# Designing a minibinder against a bacterial sugar phosphate isomerase/epimerase

## The starting design

The starting design is a helical minibinder of 81 residues that lays its third helix across a bacterial sugar phosphate isomerase/epimerase. Every structure here is computed, and every effect on binding is a model's judgment of a predicted interface rather than a measurement.

Target sequence: MEILCSYCSAAKRLDEGPLPAIERYRSERLRALWRRGAASGTPLHILSGQFGLLTTASPIPWYDHLLDAREVDAMAARVAQDLRVLGVTAVRYHTASPEEAPDTAPYLAVMRAACAEAGVELTVVELEGDPE

Starting binder: MKKLNKYIFNEALQMMKFVFKNEKYISEESLEEVKKLYKEAKEAIGKDIELANKLAKELYILLFKYVAEIMFKQMEERKNQ

Backbone model:
Amino acid sequence: MEILCSYCSAAKRLDEGPLPAIERYRSERLRALWRRGAASGTPLHILSGQFGLLTTASPIPWYDHLLDAREVDAMAARVAQDLRVLGVTAVRYHTASPEEAPDTAPYLAVMRAACAEAGVELTVVELEGDPE
Amino acid sequence: MKKLNKYIFNEALQMMKFVFKNEKYISEESLEEVKKLYKEAKEAIGKDIELANKLAKELYILLFKYVAEIMFKQMEERKNQ
């Protein structure tokens, strides 16, 4: 199975209780990828710095956590397992350039390491426009 | 020898619960398509594990489309109110 993937968003709805991940994150980037995936039959998964690899419908609480470089190895192991369990064979990972958006660098490092560990083909696609 | 992918089946079941709870946003034809594919995937479990896993992945992809359609319509209703 091939999937689309992108990192989560710092901008979140504040609602108490769980929301679907695509609703929790206030991100037009994720919604655009979501629409593209629905049209092409390619599911969108969201890399959360707290929860690992999410579906768009995964129920998540509000949280405030930015993945940092020290967490990359542990999160990569988590995401590699998520990829294996899903039976993912290829990922198209959409990300802003770490040069333009440095906070995306740990997320890209996680995706590279997780796909390498799980034997998953990774294509990194540079986003145009708002990195949020 | 392949094993049954319980994870993809469980994810599809959660997505199906959301779809059936929100039937008003999608057509009866779409609902019947989901039910038919689920029945086929379930029947394959006792016969052909590879087929069951393949149909479960197809069901997962189909449900991703309908969950997205439902949620887009729900968001549009909120914007117009």

On binder helix 3, Y60 rests on target M1 and P43 and hydrogen-bonds to H45, while F64 covers target W34, G37, A38, P43 and L44. Binder A68, M71, F72 and M75 gather around target W34, and binder R78 forms a salt bridge with target E23, close to the like-charged R13. Near the binder's N-terminus, N5 hydrogen-bonds to the backbone of target V85, and Y7 lies against target V85 and L86.

Mutations always refer to the binder. Each round is compared with the baseline, the best design so far.

## Round 1: I61K, F64Y, M75E

I61 sits on target G41 and P43, F64 on the patch between W34 and L44, and M75 on W34. The mutations are predicted to impair binding and are dropped. No reliable pose emerges, perhaps because all three add polarity to nonpolar contacts.

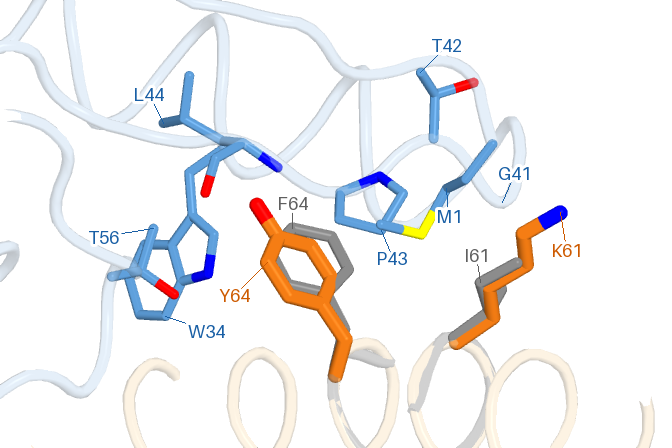
F64Y and I61K overlaid on the earlier pose near target W34, G41 and P43, with old side chains gray, new ones orange and target residues blue. Here and below, any dashes link polar atoms that lie close in one sampled model; the text follows the consensus of the predictions, so the two can differ.

## Round 2: Y60F, F64Y

Y60 loses the hydroxyl available to target H45, and F64 gains one beside target P43 and L44. The pair underperforms in silico, so the baseline stays. The placement is uncertain, and either change could be responsible.

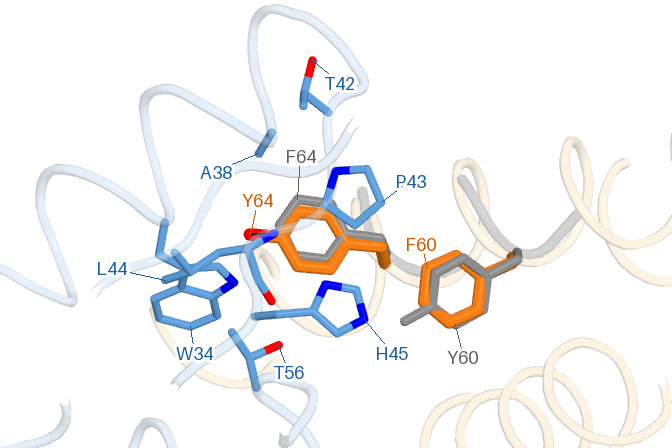
F64Y and Y60F near target W34, P43, L44 and H45.

## Round 3: I8K, Y60F, F64I

I8, on helix 1, grazes target L86, while Y60 and F64 share target P43. This set is predicted to diminish binding greatly and is discarded. The model cannot place it confidently; altering both aromatic contacts is a plausible cause.

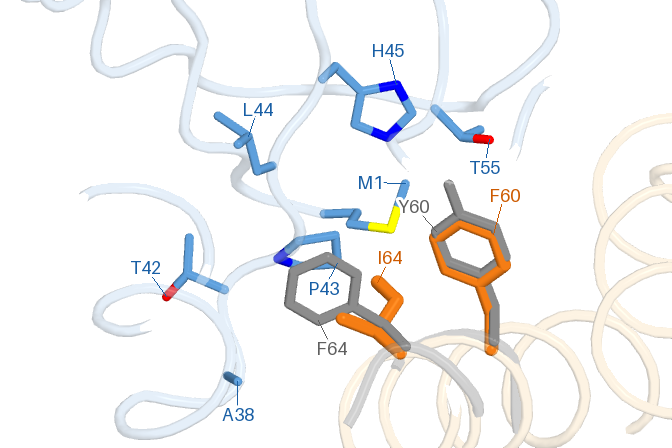
F64I and Y60F overlaid on the earlier pose near target M1, P43 and H45.

## Round 4: E28K, K57E

E28, on helix 2, has no stable target contact, and K57, on helix 3, brushes target L86 and G87. Together the mutations are predicted to boost binding greatly, and they form the new baseline.

E57 now lies against target M1, while K28 stays out of contact. A carboxylate may suit the target's positively charged N-terminus better than lysine does, though neither change is tested alone.

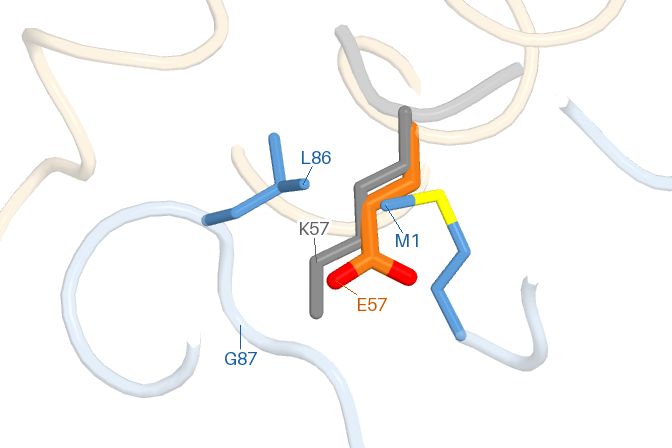
K57E near target M1, L86 and G87.

## Round 5: Y7E, K65R, A68L

Y7 covers target V85 and L86, K65 skims A38, and A68 meets W34. The variant heavily underperforms in silico and is set aside. With no dependable pose, we can only suspect the charge placed against nonpolar residues or crowding at W34.

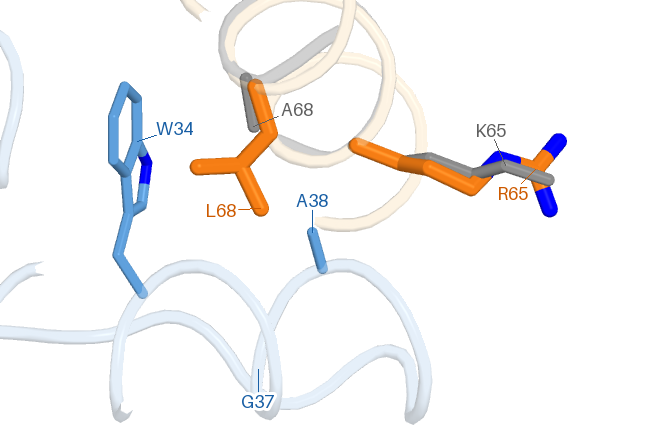
A68L and K65R overlaid on the earlier pose near target W34, G37 and A38.

## Round 6: I8L

I8 lightly touches target M1 and L86. Leucine is predicted to improve binding and is carried forward. L8 only grazes L86, so contacts do not explain the gain; leucine's greater preference for helices may help.

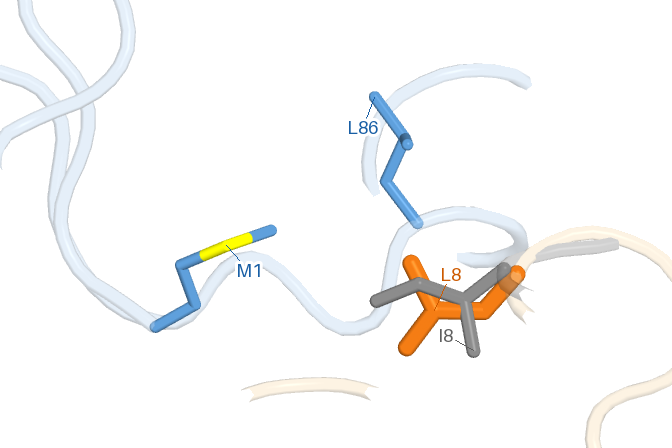
I8L near target M1 and L86.

## Round 7: F64Y, A68K

F64, whose patch now includes target T42, and A68 both contact target W34. Mutating them is predicted to impair binding severely, leaving the baseline unchanged. No convincing pose results, possibly because this snug site cannot accommodate larger, more polar groups.

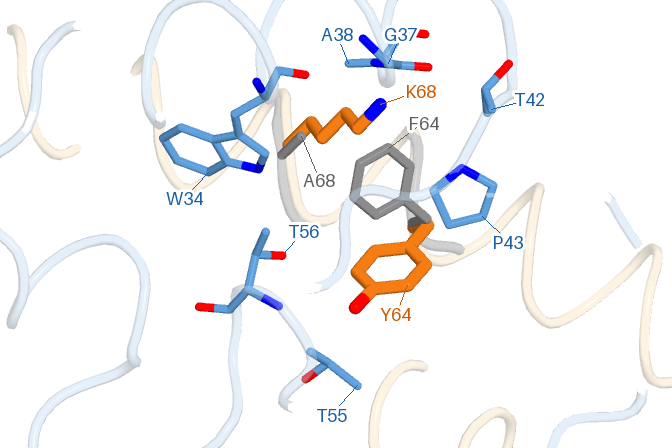
F64Y and A68K overlaid on the earlier pose near target W34, A38 and P43.

## Round 8: E23K, S30K, F72M

The binder's own E23, in a loop, and S30, on helix 2, make no lasting target contact. F72 leans on target W34 and R35. The trio outperforms the baseline in silico and replaces it.

M72 keeps both contacts, the new lysines make none, and binder K65 settles onto target A38 and G41. Flexible methionine may let the helix seat better, but the added positive charge could also contribute.

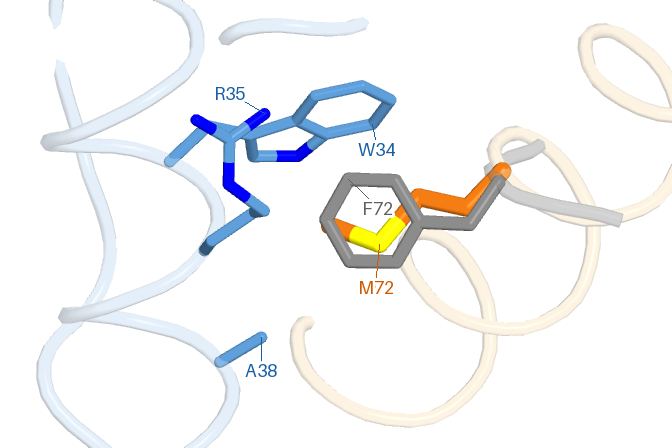
F72M near target W34, R35 and A38.

## Round 9: V67F, A68F

V67 just reaches target A57, and A68 sits against target W34. The two phenylalanines are predicted to diminish binding sharply and are not kept.

F67 contacts target I22, W34, T56 and A57, and F68 contacts W34, R35 and A38. However, binder F64 loses target T42, K65 loses G41, and M71 loses P20. The rings probably wedge the helix out of its seat, so new contacts need not mean a better fit.

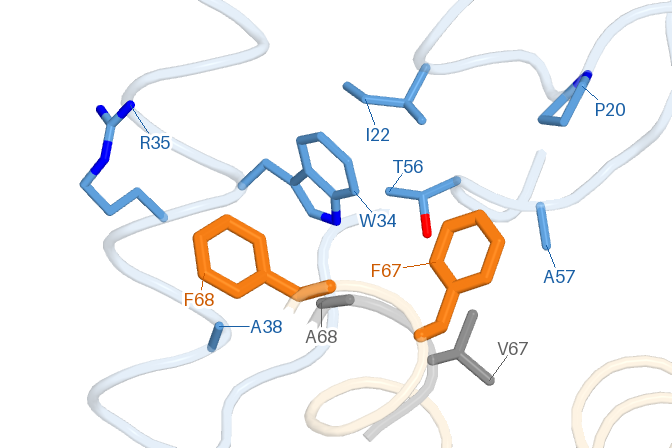
V67F and A68F near target I22, W34, R35 and A57.

## Round 10: K6D, Q14K, I70V

K6 and Q14 on helix 1 and I70 on helix 3 have no persistent target contact. The variant falls far below the baseline in silico and is dropped.

The replacements make no contact either, yet binder F64 loses target T42, and K65 loses A38 and G41. The cause is unclear, though aspartate and valine are weaker helix formers and may unsettle the fold.

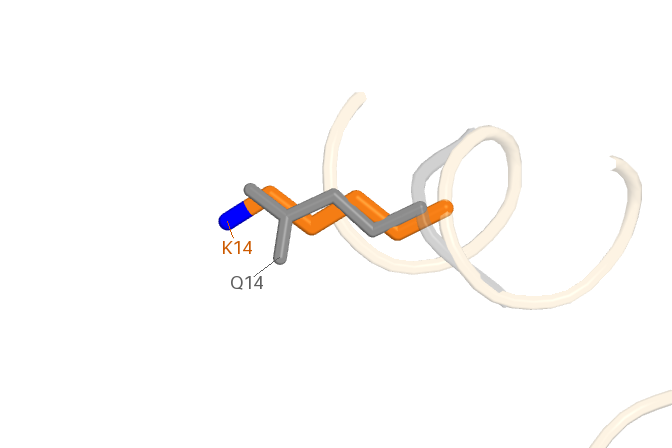
Q14K, with no target residue close enough to draw.

## Round 11: L8I, I61M, F64H

L8 grazes target L86, I61 covers M1, G41 and P43, and F64 fills its patch beside W34. These mutations are predicted to impair binding, and the baseline stands.

The pose shifts: I8 meets target A38, M61 moves to W34 and R35, and H64 contacts I22, W34, T56 and A57, hydrogen-bonding to T56. Binder E57, Y60 and K65 lose target M1, P43 and A38, respectively. The new hydrogen bond apparently cannot repay the lost packing.

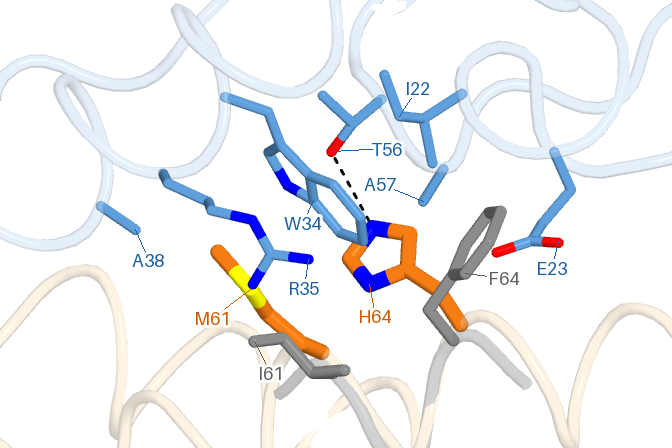
F64H and I61M near target I22, W34, R35 and T56, with the old binder overlaid on the new pose.

## Round 12: Y60F

Y60 contacts target M1, P43 and L86 and hydrogen-bonds to H45. Removing just its hydroxyl is predicted to diminish binding greatly, so tyrosine stays.

F60 rests on M1, P43 and H45 without the hydrogen bond. Binder K65 also loses target A38, and M75 loses target E23. That bond likely helps hold the whole helix in register.

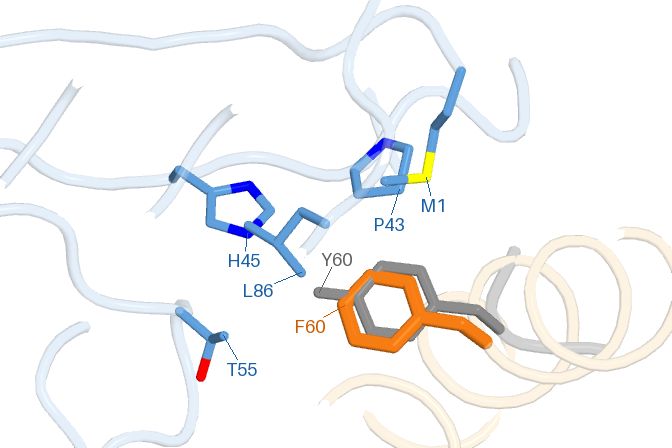
Y60F near target M1, P43, H45 and L86.

## Round 13: L4F, Q14K, Y66F

L4 in the N-terminal loop, Q14 on helix 1 and Y66 on helix 3 all lack steady target contact. The set is predicted to improve binding and becomes the baseline.

The new residues also stay off the target, so contacts offer no explanation. Q14K appeared in round 10 too, a reminder that a group's outcome cannot be assigned to each member.

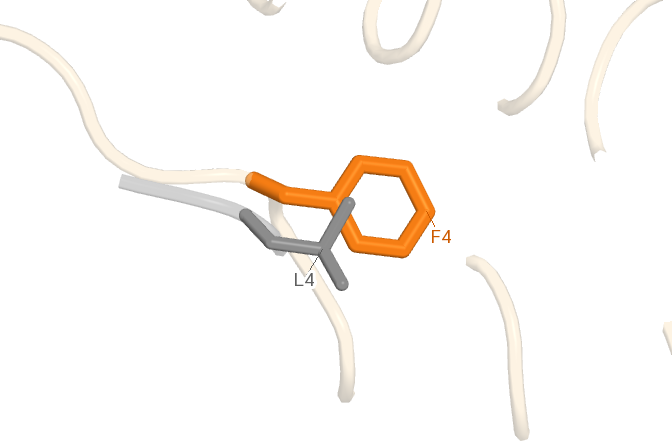
L4F, with no target residue close enough to draw.

## Round 14: E57F, M71F

E57 now hydrogen-bonds to the backbone of target M1 as well as resting on it, and M71 lies among target P20, E23 and W34. The variant underperforms by a wide margin in silico and is discarded. Its pose is unresolved, but phenylalanine cannot make that hydrogen bond and may be too rigid at 71.

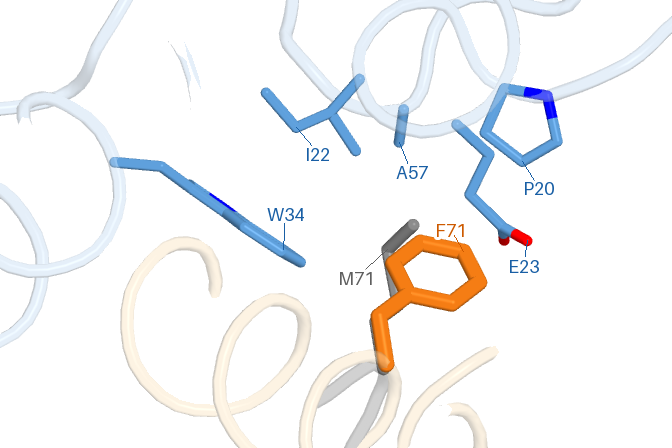
M71F overlaid on the earlier pose near target P20, E23 and W34.

## Round 15: Y7Q, E57D, Y60F

Y7 lies on target V85 and L86, while E57 and Y60 hydrogen-bond to M1 and H45. The changes are predicted to impair binding strongly, and none is kept. No trustworthy pose forms. Y60F could suffice, given round 12, so we learn little about the other two.

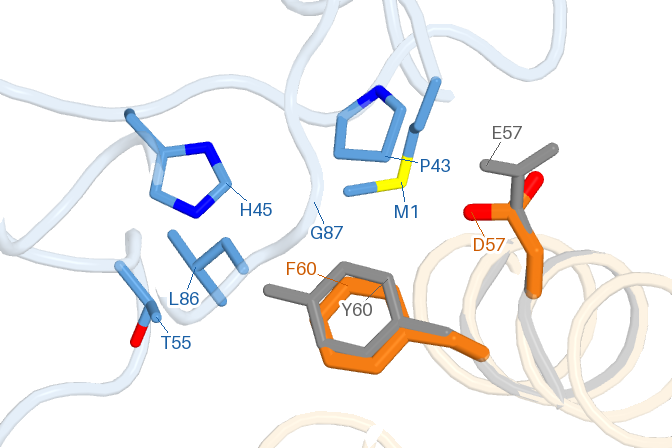
Y60F and E57D overlaid on the earlier pose near target M1, P43 and H45.

## Round 16: F64I

F64 spans target W34, G37, A38, T42, P43 and L44. Isoleucine alone is predicted to diminish binding drastically, so phenylalanine remains. The model finds no settled pose. Since both residues are hydrophobic, the ring's size and flat shape probably matter.

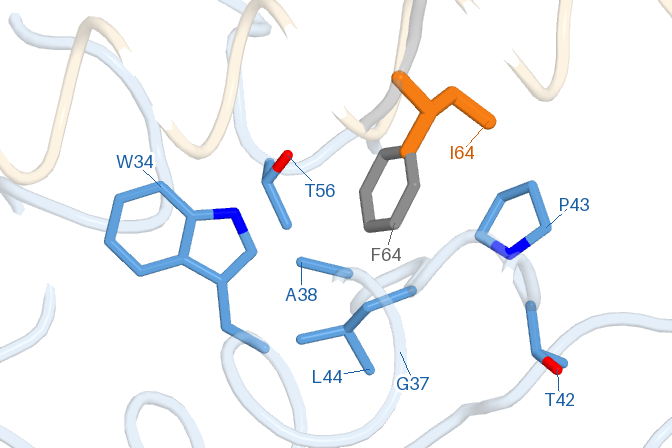
F64I overlaid on the earlier pose near target W34, G37, P43 and L44.

## Round 17: A68Y

A68 presents its methyl group to target W34. Tyrosine markedly underperforms in silico and is not adopted.

The binder moves, bringing Y68 onto target G17, P18, P59, I60 and P61. Binder F64 loses target T42, M72 loses R35, and M75 loses target E23. There seems to be too little room beside W34, consistent with every variant that enlarges this residue.

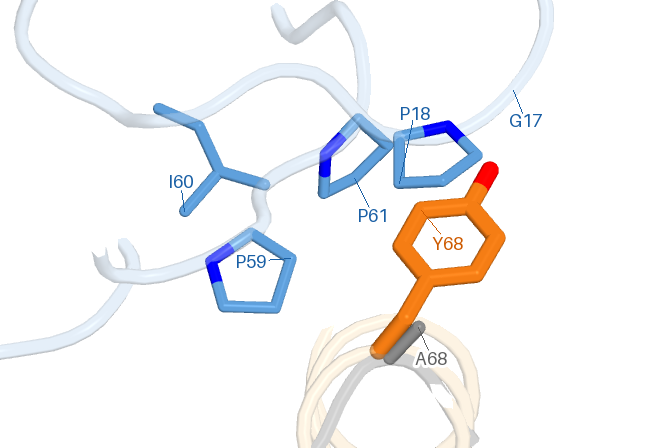
A68Y near target G17, P18, P59, I60 and P61, with the old binder overlaid on the new pose.

## Round 18: F64L, A68T, M72Q

All three original residues touch target W34, and M72 also reaches R35. The combination is predicted to impair binding greatly and is dropped. No firm pose is found; losing the ring and adding polarity around W34 may both contribute.

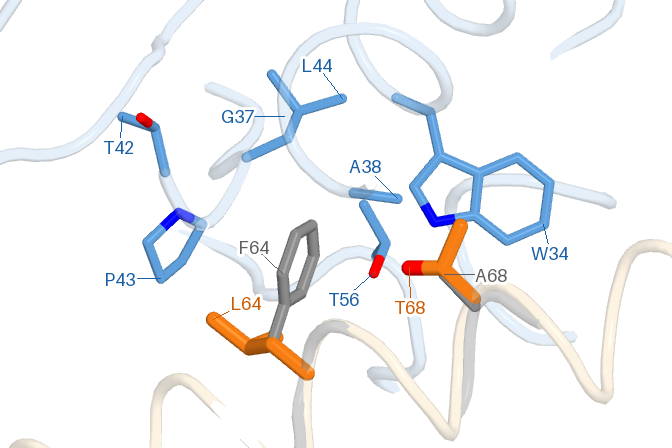
F64L and A68T overlaid on the earlier pose near target W34, A38 and P43.

## The final design

The best design comes from round 13 and carries L4F, I8L, Q14K, E23K, E28K, S30K, K57E, Y66F and F72M. Its interface is modelled with confidence, and it far outperforms the start in silico.

Final binder: MKKFNKYLFNEALKMMKFVFKNKKYISKEKLEEVKKLYKEAKEAIGKDIELANKLAEELYILLFKFVAEIMMKQMEERKNQ

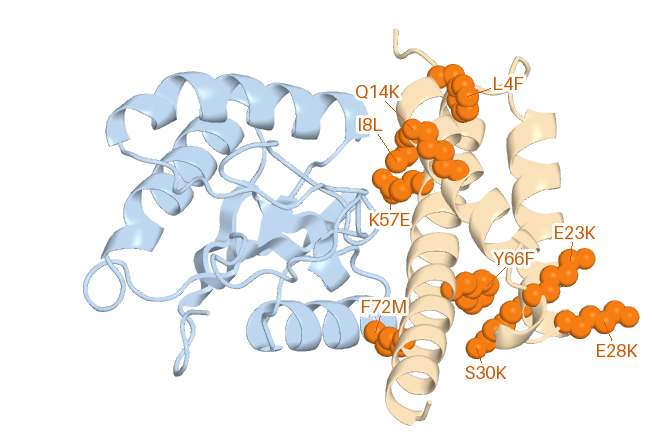
The final complex, with the target pale blue, the binder pale orange and side chains that differ from the start as orange spheres.

## What this target wants from a binder

The predictions favor a helix fitted closely along target W34 and the P43 patch. Single mutations give the clearest evidence: binder position 60 wants tyrosine to hydrogen-bond with target H45, 64 wants phenylalanine's flat nonpolar ring, and 68 wants a small residue such as alanine against W34. Leucine is preferred to isoleucine at 8.

Grouped mutations suggest glutamate at binder 57, beside target M1, and methionine at 72, on W34 and R35. The favored design also keeps binder I61, K65, M71 and M75 packed along the site, with N5, Y7 and R78 securing its edges.

The predictions disfavor removing the hydroxyl at 60, any tested replacement at 64, and added bulk at 68. They also caution against treating residues outside the interface as free to change, since mutations there move the outcome in both directions.